Side-chain swaps in a nanobody against an SRPBCC family protein

The target, an SRPBCC family protein from Alphaproteobacteria: MTTIQKTVRINADIDSVWAKISDTAGISNLIGFLASSVQNGDTRTCTLDQGGELVEKIISVDPKLKRVMYSITKSPLNMEFHAASMQVNETENGSELVWTVDLLPPESVEHMEPMLAGACADMETTLAS

The starting binder, a nanobody (VHH) of 118 residues: QVQLVETGGGLVQPGGSLKLSCAASGSDFGLYIYGWYRQAPGKQRELVATMFGGIPKISEDSVKGRFTISRDNAKNTVYLQMNSLKPEDTAVYYCNAVPITRSKEQYWGQGTQVTVSS

Predicted complex (target, then binder):
Amino acid sequence: MTTIQKTVRINADIDSVWAKISDTAGISNLIGFLASSVQNGDTRTCTLDQGGELVEKIISVDPKLKRVMYSITKSPLNMEFHAASMQVNETENGSELVWTVDLLPPESVEHMEPMLAGACADMETTLAS
Amino acid sequence: QVQLVETGGGLVQPGGSLKLSCAASGSDFGLYIYGWYRQAPGKQRELVATMFGGIPKISEDSVKGRFTISRDNAKNTVYLQMNSLKPEDTAVYYCNAVPITRSKEQYWGQGTQVTVSS
């Protein structure tokens, strides 16, 4: 499997959630294992709490779709390919974030999935505040 | 709550090798950052290595090139391979786990003694 998909249910209105998701430079405010996030143009650099760095390209921020797409271009995992989308949807009782990650090689899934799960656990709270 | 049990310590001659194991149970293995710490007599506990998801890091300069951290997801176990052991590596080695979330709660094993001497 080369795709990871997580759905986060958020007790907040879609515009509030989108404001936080579309602020791509502020991602470290949403995810506890990110010590910092700095963005210059379309390049975002995140520092991990335990050390190490993710360099990411912000590919699109689409307010009509309420969707952000990005790619990790440099990381300790040395992935062959990575593309991710963060789709915000309205639900009956609030909002949801659908986070889809496509990556290669397939072995990278076991390394990336725990990071994504931890981020989603945090975002259940940080996107609702 | 994750529970951690270290094994694999013992007495070894200088230049020898040991492989420590940290078996995790009671919780989802993948939701924690694992670390190996050591505490020599009269010294503070120091971080040796971490396993953040699939990202290994050796944090102590004196063991770089000699120690390797790894994991086995099928066995819910994190390993510390220690090669070219020196008397100054003598310590109690502890496994540590911290959730991959905003939580700062730490979980510790009981430790395993490593003694490097002739």

The site combines hydrophobic target residues, including Phe33, Leu48, Pro76, Leu77 and Met115, with polar and acidic ones. In the starting binder's CDR2 loop, Phe52 lies against target Phe33, Leu48 and Gln50, Ile55 meets Pro76, Leu77 and Met115, and Lys57 hydrogen bonds to the Gln50 backbone. In CDR3, Ile100 rests on target Phe33, Pro114 and Gly118, Arg102 meets Asp122 and Thr126, and Lys104 forms a salt bridge with Asp49. Framework residue Asn73 hydrogen bonds to target Glu110.

All structures and effects described here are computed, not measured. Numbering is sequential along each chain and follows no antibody scheme. Each trial alters the current lead, the best binder so far, and is compared with it.

In trial 1, the glycine 54 to alanine swap is predicted to enhance affinity for the target. Gly54, in CDR2, only grazes target Leu77 and His111, whereas the new methyl group rests against His111. Binder Ile100 meanwhile loses its contact with target Pro114. The gain may come from the added packing or from a less flexible loop. Ala54 is carried forward.

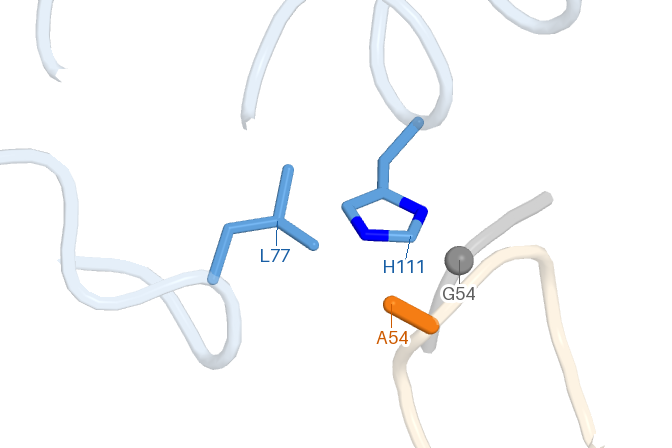
Glycine 54 to alanine, with the old residue in gray, the new side chain in orange, and target Leu77 and His111 in blue. Throughout, dashed lines are the polar contacts of just the one model drawn; only those that persist from model to model count as bonds in the text.

With isoleucine 55 changed to threonine in trial 2, the binder is expected to prove far inferior. Ile55 lies against target Pro76 and Leu77, and the variant cannot be placed reliably on the target. A smaller side chain bearing a hydroxyl group probably suits this nonpolar patch poorly. Ile55 stays.

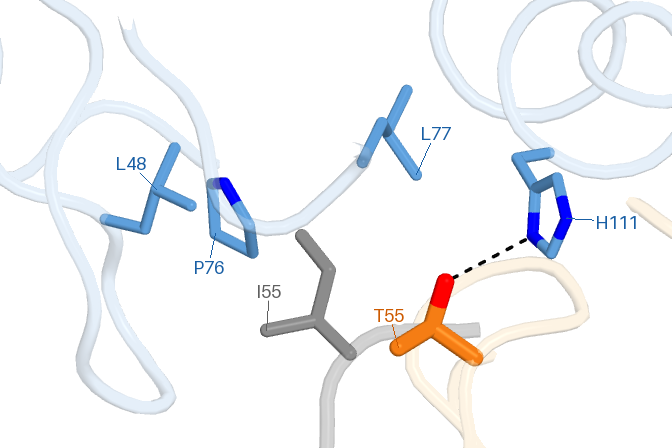
Isoleucine 55 to threonine, with target Leu48, Pro76, Leu77 and His111.

Trial 3 combines isoleucine 33 to alanine with phenylalanine 52 to leucine, and the variant's predicted grip is looser than before. In the current lead, Ile33 of CDR1 touches target Gln50, while Phe52 sits among target Phe33, Leu48, Gln50 and Met115. The variant has no dependable bound structure. Both swaps remove hydrophobic bulk, so either could be responsible, and neither is kept.

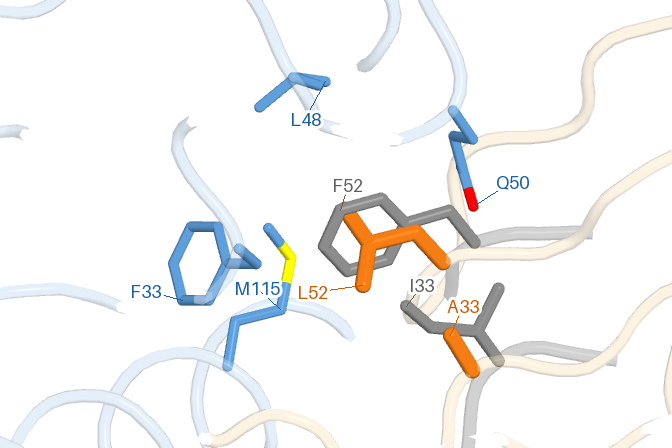
Isoleucine 33 to alanine and phenylalanine 52 to leucine, with target Phe33, Leu48, Gln50 and Met115.

In trial 4, the threonine 101 to asparagine swap greatly reduces predicted affinity. Thr101, in CDR3, only brushes target Gly32, Gly118, Ala121 and Asp122, yet with asparagine the binder's placement becomes uncertain. Such light contacts do not explain the loss, although the branched threonine may help shape the loop. Thr101 is retained.

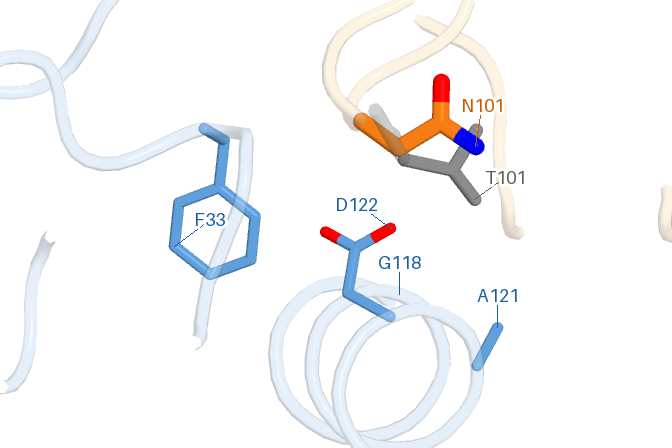
Threonine 101 to asparagine, with target Phe33, Gly118, Ala121 and Asp122.

With arginine 102 changed to asparagine in trial 5, the design is predicted to be a much poorer binder. Arg102 lies along target Asp122 and Thr126 and hydrogen bonds to Asp122 through its own backbone. No convincing complex emerges for the variant. Asparagine could in principle keep the backbone bond, which suggests that arginine's length or positive charge matters beside this acidic part of the helix. The swap is dropped.

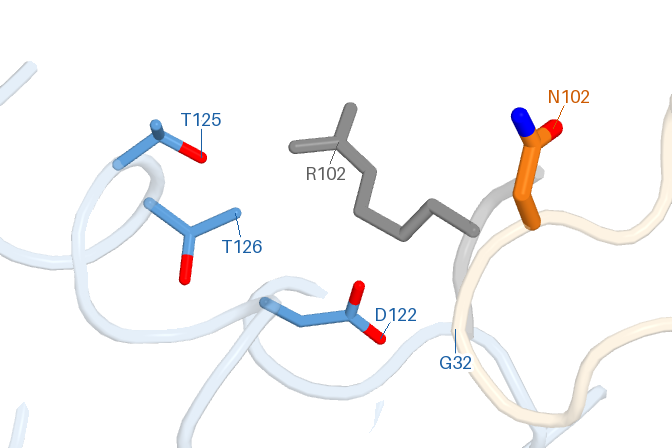
Arginine 102 to asparagine, laid onto the earlier design's pose, with target Gly32, Asp122, Thr125 and Thr126.

Trial 6 pairs isoleucine 33 to leucine with alanine 54 to isoleucine, and the modelled grip is far looser than before. In the current lead, Ile33 contacts target Gln50 and Ala54 contacts target His111. One swap moves a branch point and the other adds bulk, but their effects cannot be separated, and the variant's contacts are too uncertain to read. The current lead is unchanged.

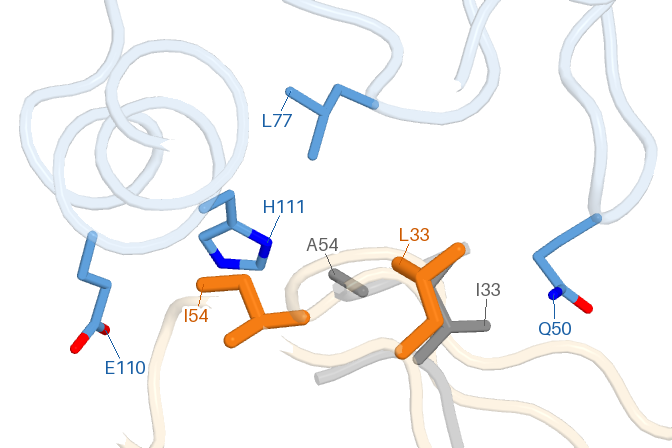
Isoleucine 33 to leucine and alanine 54 to isoleucine, with target Gln50, Leu77, Glu110 and His111.

In trial 7, the arginine 102 to proline swap sharply reduces computed affinity, leaving no well-defined binding mode. Proline lacks the long side chain that lies along target Asp122 and Thr126. It also has no backbone amide hydrogen to donate to an aspartate, and it restricts the loop's conformation. Any of these could contribute, and the swap is discarded.

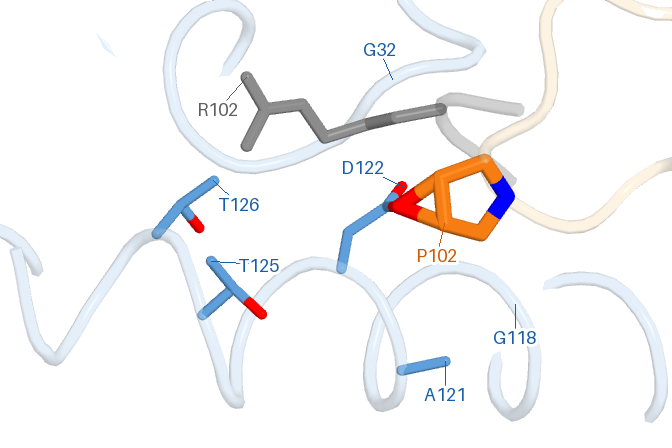
Arginine 102 to proline, with target Gly32, Gly118, Ala121, Asp122, Thr125 and Thr126.

With arginine 102 changed to histidine in trial 8, the binder is expected to prove far inferior. Its position on the target is unresolved. Histidine has an ordinary backbone, but its ring is shorter than arginine and mostly uncharged at neutral pH, so it probably cannot reproduce the fit against target Asp122 and Thr126. Arg102 stays.

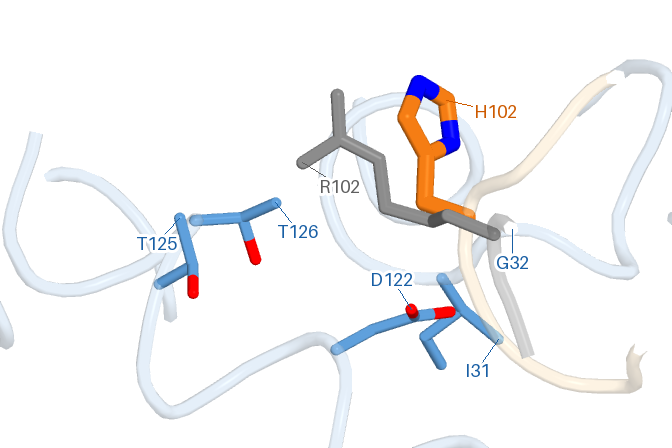
Arginine 102 to histidine, with target Ile31, Gly32, Asp122, Thr125 and Thr126.

In trial 9, the isoleucine 55 to tryptophan variant's predicted grip is about as tight as before. Trp55 keeps the contacts with target Pro76 and Leu77 and extends to the target's Leu48, Leu54 and Met115. The patch appears to have room for a large nonpolar ring, but the wider contact brings no clear benefit. The current lead keeps Ile55.

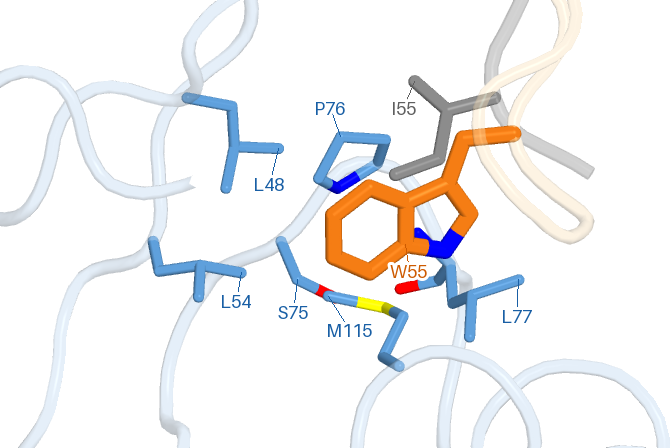
Isoleucine 55 to tryptophan, with target Leu48, Leu54, Ser75, Pro76, Leu77 and Met115.

In trial 10, the leucine 31 to methionine swap enhances predicted affinity. Leu31, in CDR1, has no lasting contact with the target, whereas Met31 reaches target Ala117. The longer, flexible side chain plausibly settles over the small alanine on the helix surface. Elsewhere, binder Ile100 regains target Pro114 and loses Phe33, and binder Phe52 loses target Gln50. Met31 joins Ala54 in the current lead.

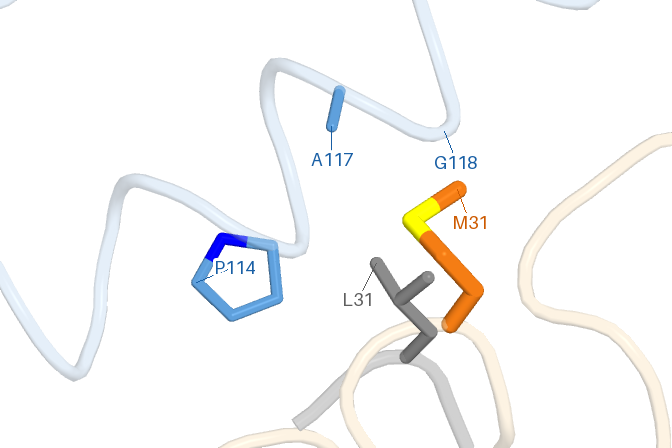
Leucine 31 to methionine, with target Pro114, Ala117 and Gly118.

With alanine 54 changed to leucine in trial 11, the design is predicted to be a roughly equivalent binder. Leu54 keeps the contact with target His111 and adds Glu110. Binder Ile100 trades target Pro114 for Phe33, and the salt bridge from binder Lys104 to target Asp49 disappears. These gains and losses may cancel, and the swap is not adopted.

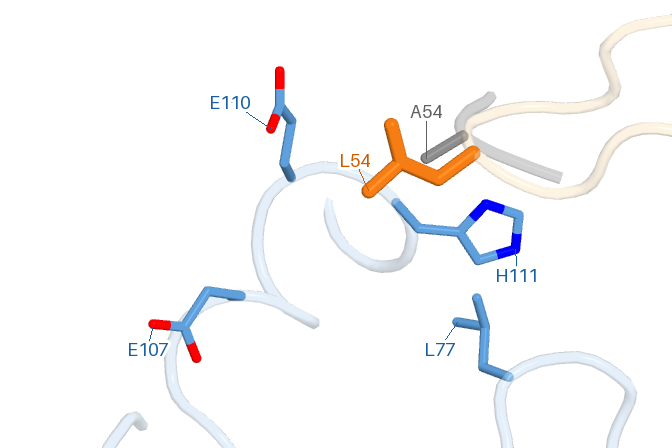
Alanine 54 to leucine, with target Leu77, Glu107, Glu110 and His111.

Trial 12 combines threonine 101 to tyrosine with arginine 102 to threonine, and the computed grip is much looser. In the current lead, Thr101 sits against target Gly118, and Arg102 meets target Gly32, Asp122 and Thr126 while keeping its backbone hydrogen bond. The variant yields no trustworthy complex. Tyrosine might crowd the helix, and threonine lacks arginine's reach, but neither effect is isolated. Both swaps are dropped.

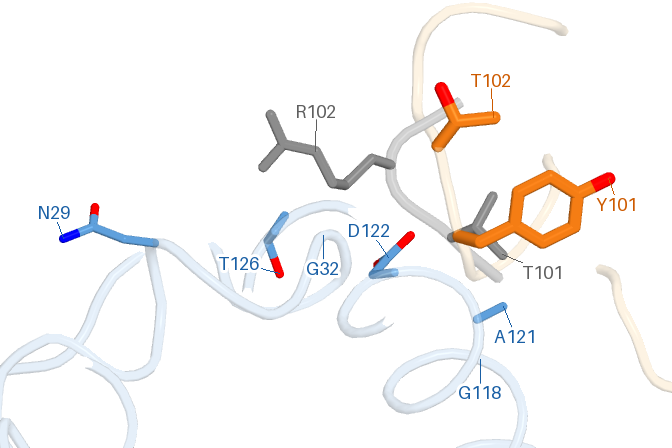
Threonine 101 to tyrosine and arginine 102 to threonine, laid onto the earlier design's pose, with target Gly32, Gly118, Asp122 and Thr126.

In trial 13, swapping phenylalanine 52 to leucine and arginine 102 to lysine greatly reduces predicted affinity, and the binder has no reliable placement. Leucine removes the aromatic ring that contacts target Phe33, Leu48 and Met115. Lysine keeps a positive charge for target Asp122 but lacks arginine's flat guanidinium group. Each swap looks conservative, yet either or both may be costly, and neither is kept.

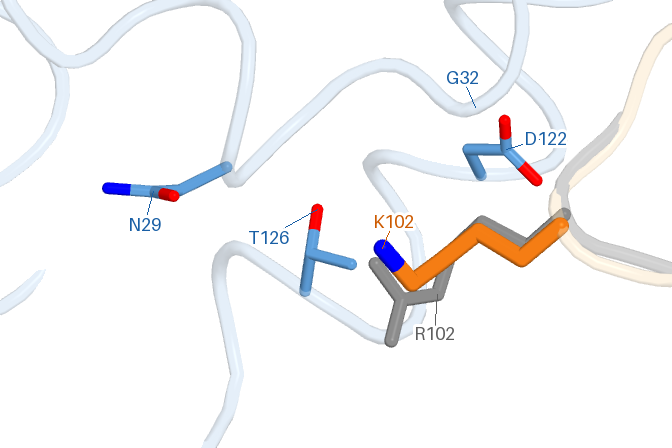
Arginine 102 to lysine, with target Asn29, Gly32, Asp122 and Thr126.

With phenylalanine 52 to proline and arginine 102 to glutamate installed in trial 14, the binder is expected to prove far inferior. No clear bound arrangement emerges. Proline is unlikely to fill the space among target Phe33, Leu48 and Met115, and glutamate would bring a negative charge close to target Asp122. Either could explain the loss, and the current lead stands.

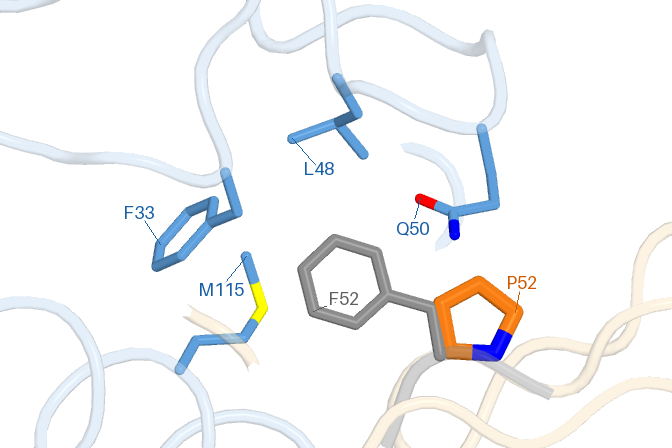
Phenylalanine 52 to proline, laid onto the earlier design's pose, with target Phe33, Leu48, Gln50 and Met115.

Trial 15 pairs isoleucine 33 to leucine with phenylalanine 52 to tyrosine, and the predicted grip is far looser than before. The variant's contacts cannot be assigned. Tyrosine may push a hydroxyl group into the hydrophobic surroundings of Phe52, while leucine may fit target Gln50 less well than Ile33 does. Leu33 also appears in trial 6, which casts suspicion on it without isolating it. Neither swap is carried forward.

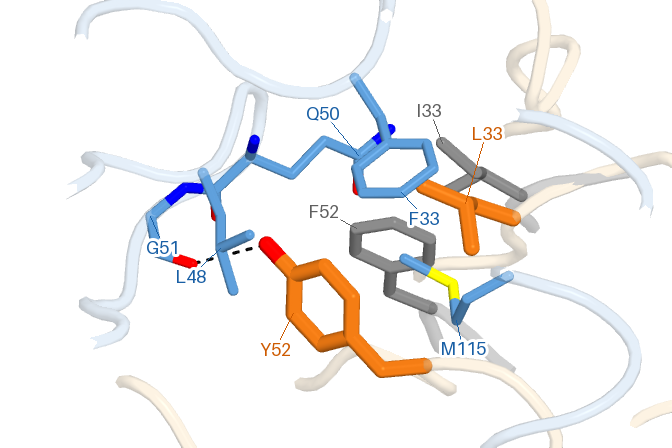
Isoleucine 33 to leucine and phenylalanine 52 to tyrosine, with target Phe33, Leu48, Gln50, Gly51 and Met115.

In trial 16, the isoleucine 33 to glutamate swap reduces modelled affinity. Ile33 rests on target Gln50, which Glu33 hardly reaches. Binder Phe52 picks up the Gln50 contact, and binder Arg102 gains a hydrogen bond to the backbone of target Asn29, but these do not make up the difference. Lost packing, or a negative charge in the neighborhood of target Asp49, may be the cause. Ile33 stays.

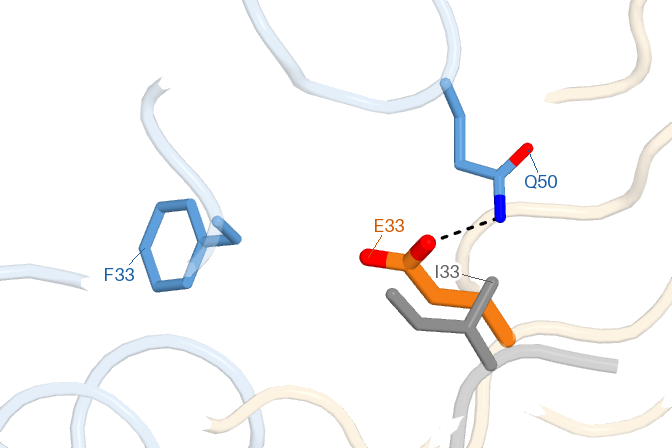
Isoleucine 33 to glutamate, with target Phe33 and Gln50.

With isoleucine 55 changed to valine in trial 17, the design is predicted to be an inferior binder. Val55 still touches target Pro76 and Leu77. Binder Ile100 gains target Phe33, while binder Thr50 loses target Gln50. Valine is one carbon smaller and probably covers the patch less fully, which fits the earlier loss with threonine and the tolerance of tryptophan. The swap is discarded.

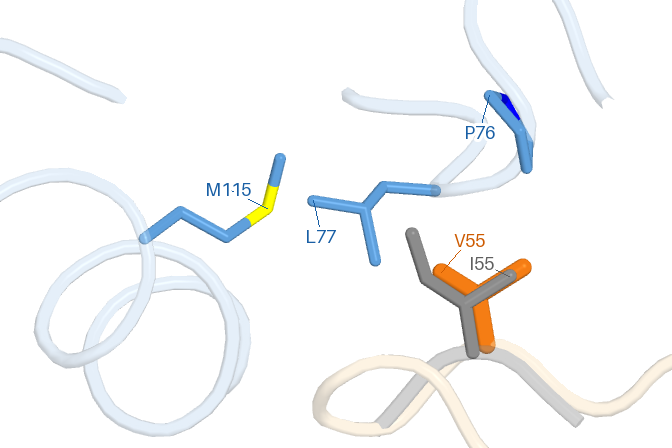
Isoleucine 55 to valine, with target Pro76, Leu77 and Met115.

Trial 18 combines alanine 54 to isoleucine with valine 98 to arginine, and the predicted grip is far tighter than before. Ile54 keeps the contact with target His111 and adds Leu77. Val98, in CDR3, has no consistent target contact, whereas Arg98 forms a salt bridge with target Asp49, which binder Lys104 gives up. Binder Ile100 trades target Pro114 for Met115, and binder Ile33 leaves target Gln50. Fuller hydrophobic packing and a better placed charge may both help, but neither swap is tested alone. The result also suggests that the loss in trial 6 reflects Leu33 or the different sequence context more than Ile54 itself. Both swaps are kept.

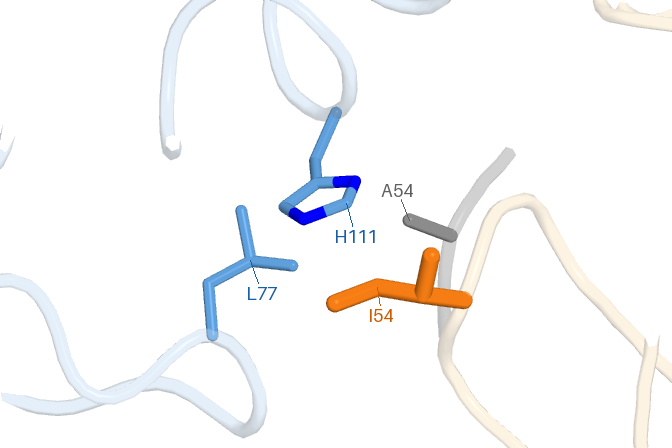
Alanine 54 to isoleucine, with target Leu77 and His111.

The best design overall comes from trial 18 and differs from the start by leucine 31 to methionine, glycine 54 to isoleucine and valine 98 to arginine. It is predicted to bind far better than the starting design, although confidence in its modelled interface is only moderate.

The final sequence: QVQLVETGGGLVQPGGSLKLSCAASGSDFGMYIYGWYRQAPGKQRELVATMFGIIPKISEDSVKGRFTISRDNAKNTVYLQMNSLKPEDTAVYYCNARPITRSKEQYWGQGTQVTVSS

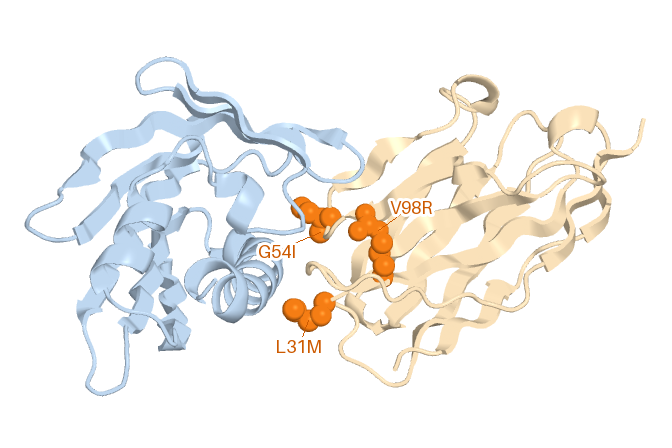
The whole final complex, with the target in pale blue, the binder in pale orange, and the side chains that differ from the start as orange spheres.

Against this target, the predictions favor a binder with a substantial hydrophobic center. Binder Phe52 covers target Phe33, Leu48 and Met115, with binder Ile100 sharing Phe33 and Met115. Binder position 55 appears to need a nonpolar side chain at least as large as isoleucine for target Pro76 and Leu77. At binder position 54, beside target His111, alanine improves on glycine, leucine adds nothing clear, and isoleucine does best in company with Arg98. At binder position 31, methionine is favored over leucine and reaches target Pro114 and Ala117.

Around that center, the predictions favor long, positively charged side chains facing the target's aspartates, with binder Arg98 at Asp49 and binder Arg102 at Asp122. Binder Thr101 is best left against target Gly118. Binder Thr50 and Lys57 touch target Gln50, and binder Asn73 hydrogen bonds to target Glu110, but like Ile100 these positions are untested. The predictions argue against shrinking binder Ile55, placing glutamate at 33 or asparagine at 101, and replacing Arg102. Every variant lacking binder Phe52 or Ile33 also fares worse, so both are worth keeping, although that evidence comes mostly from paired swaps.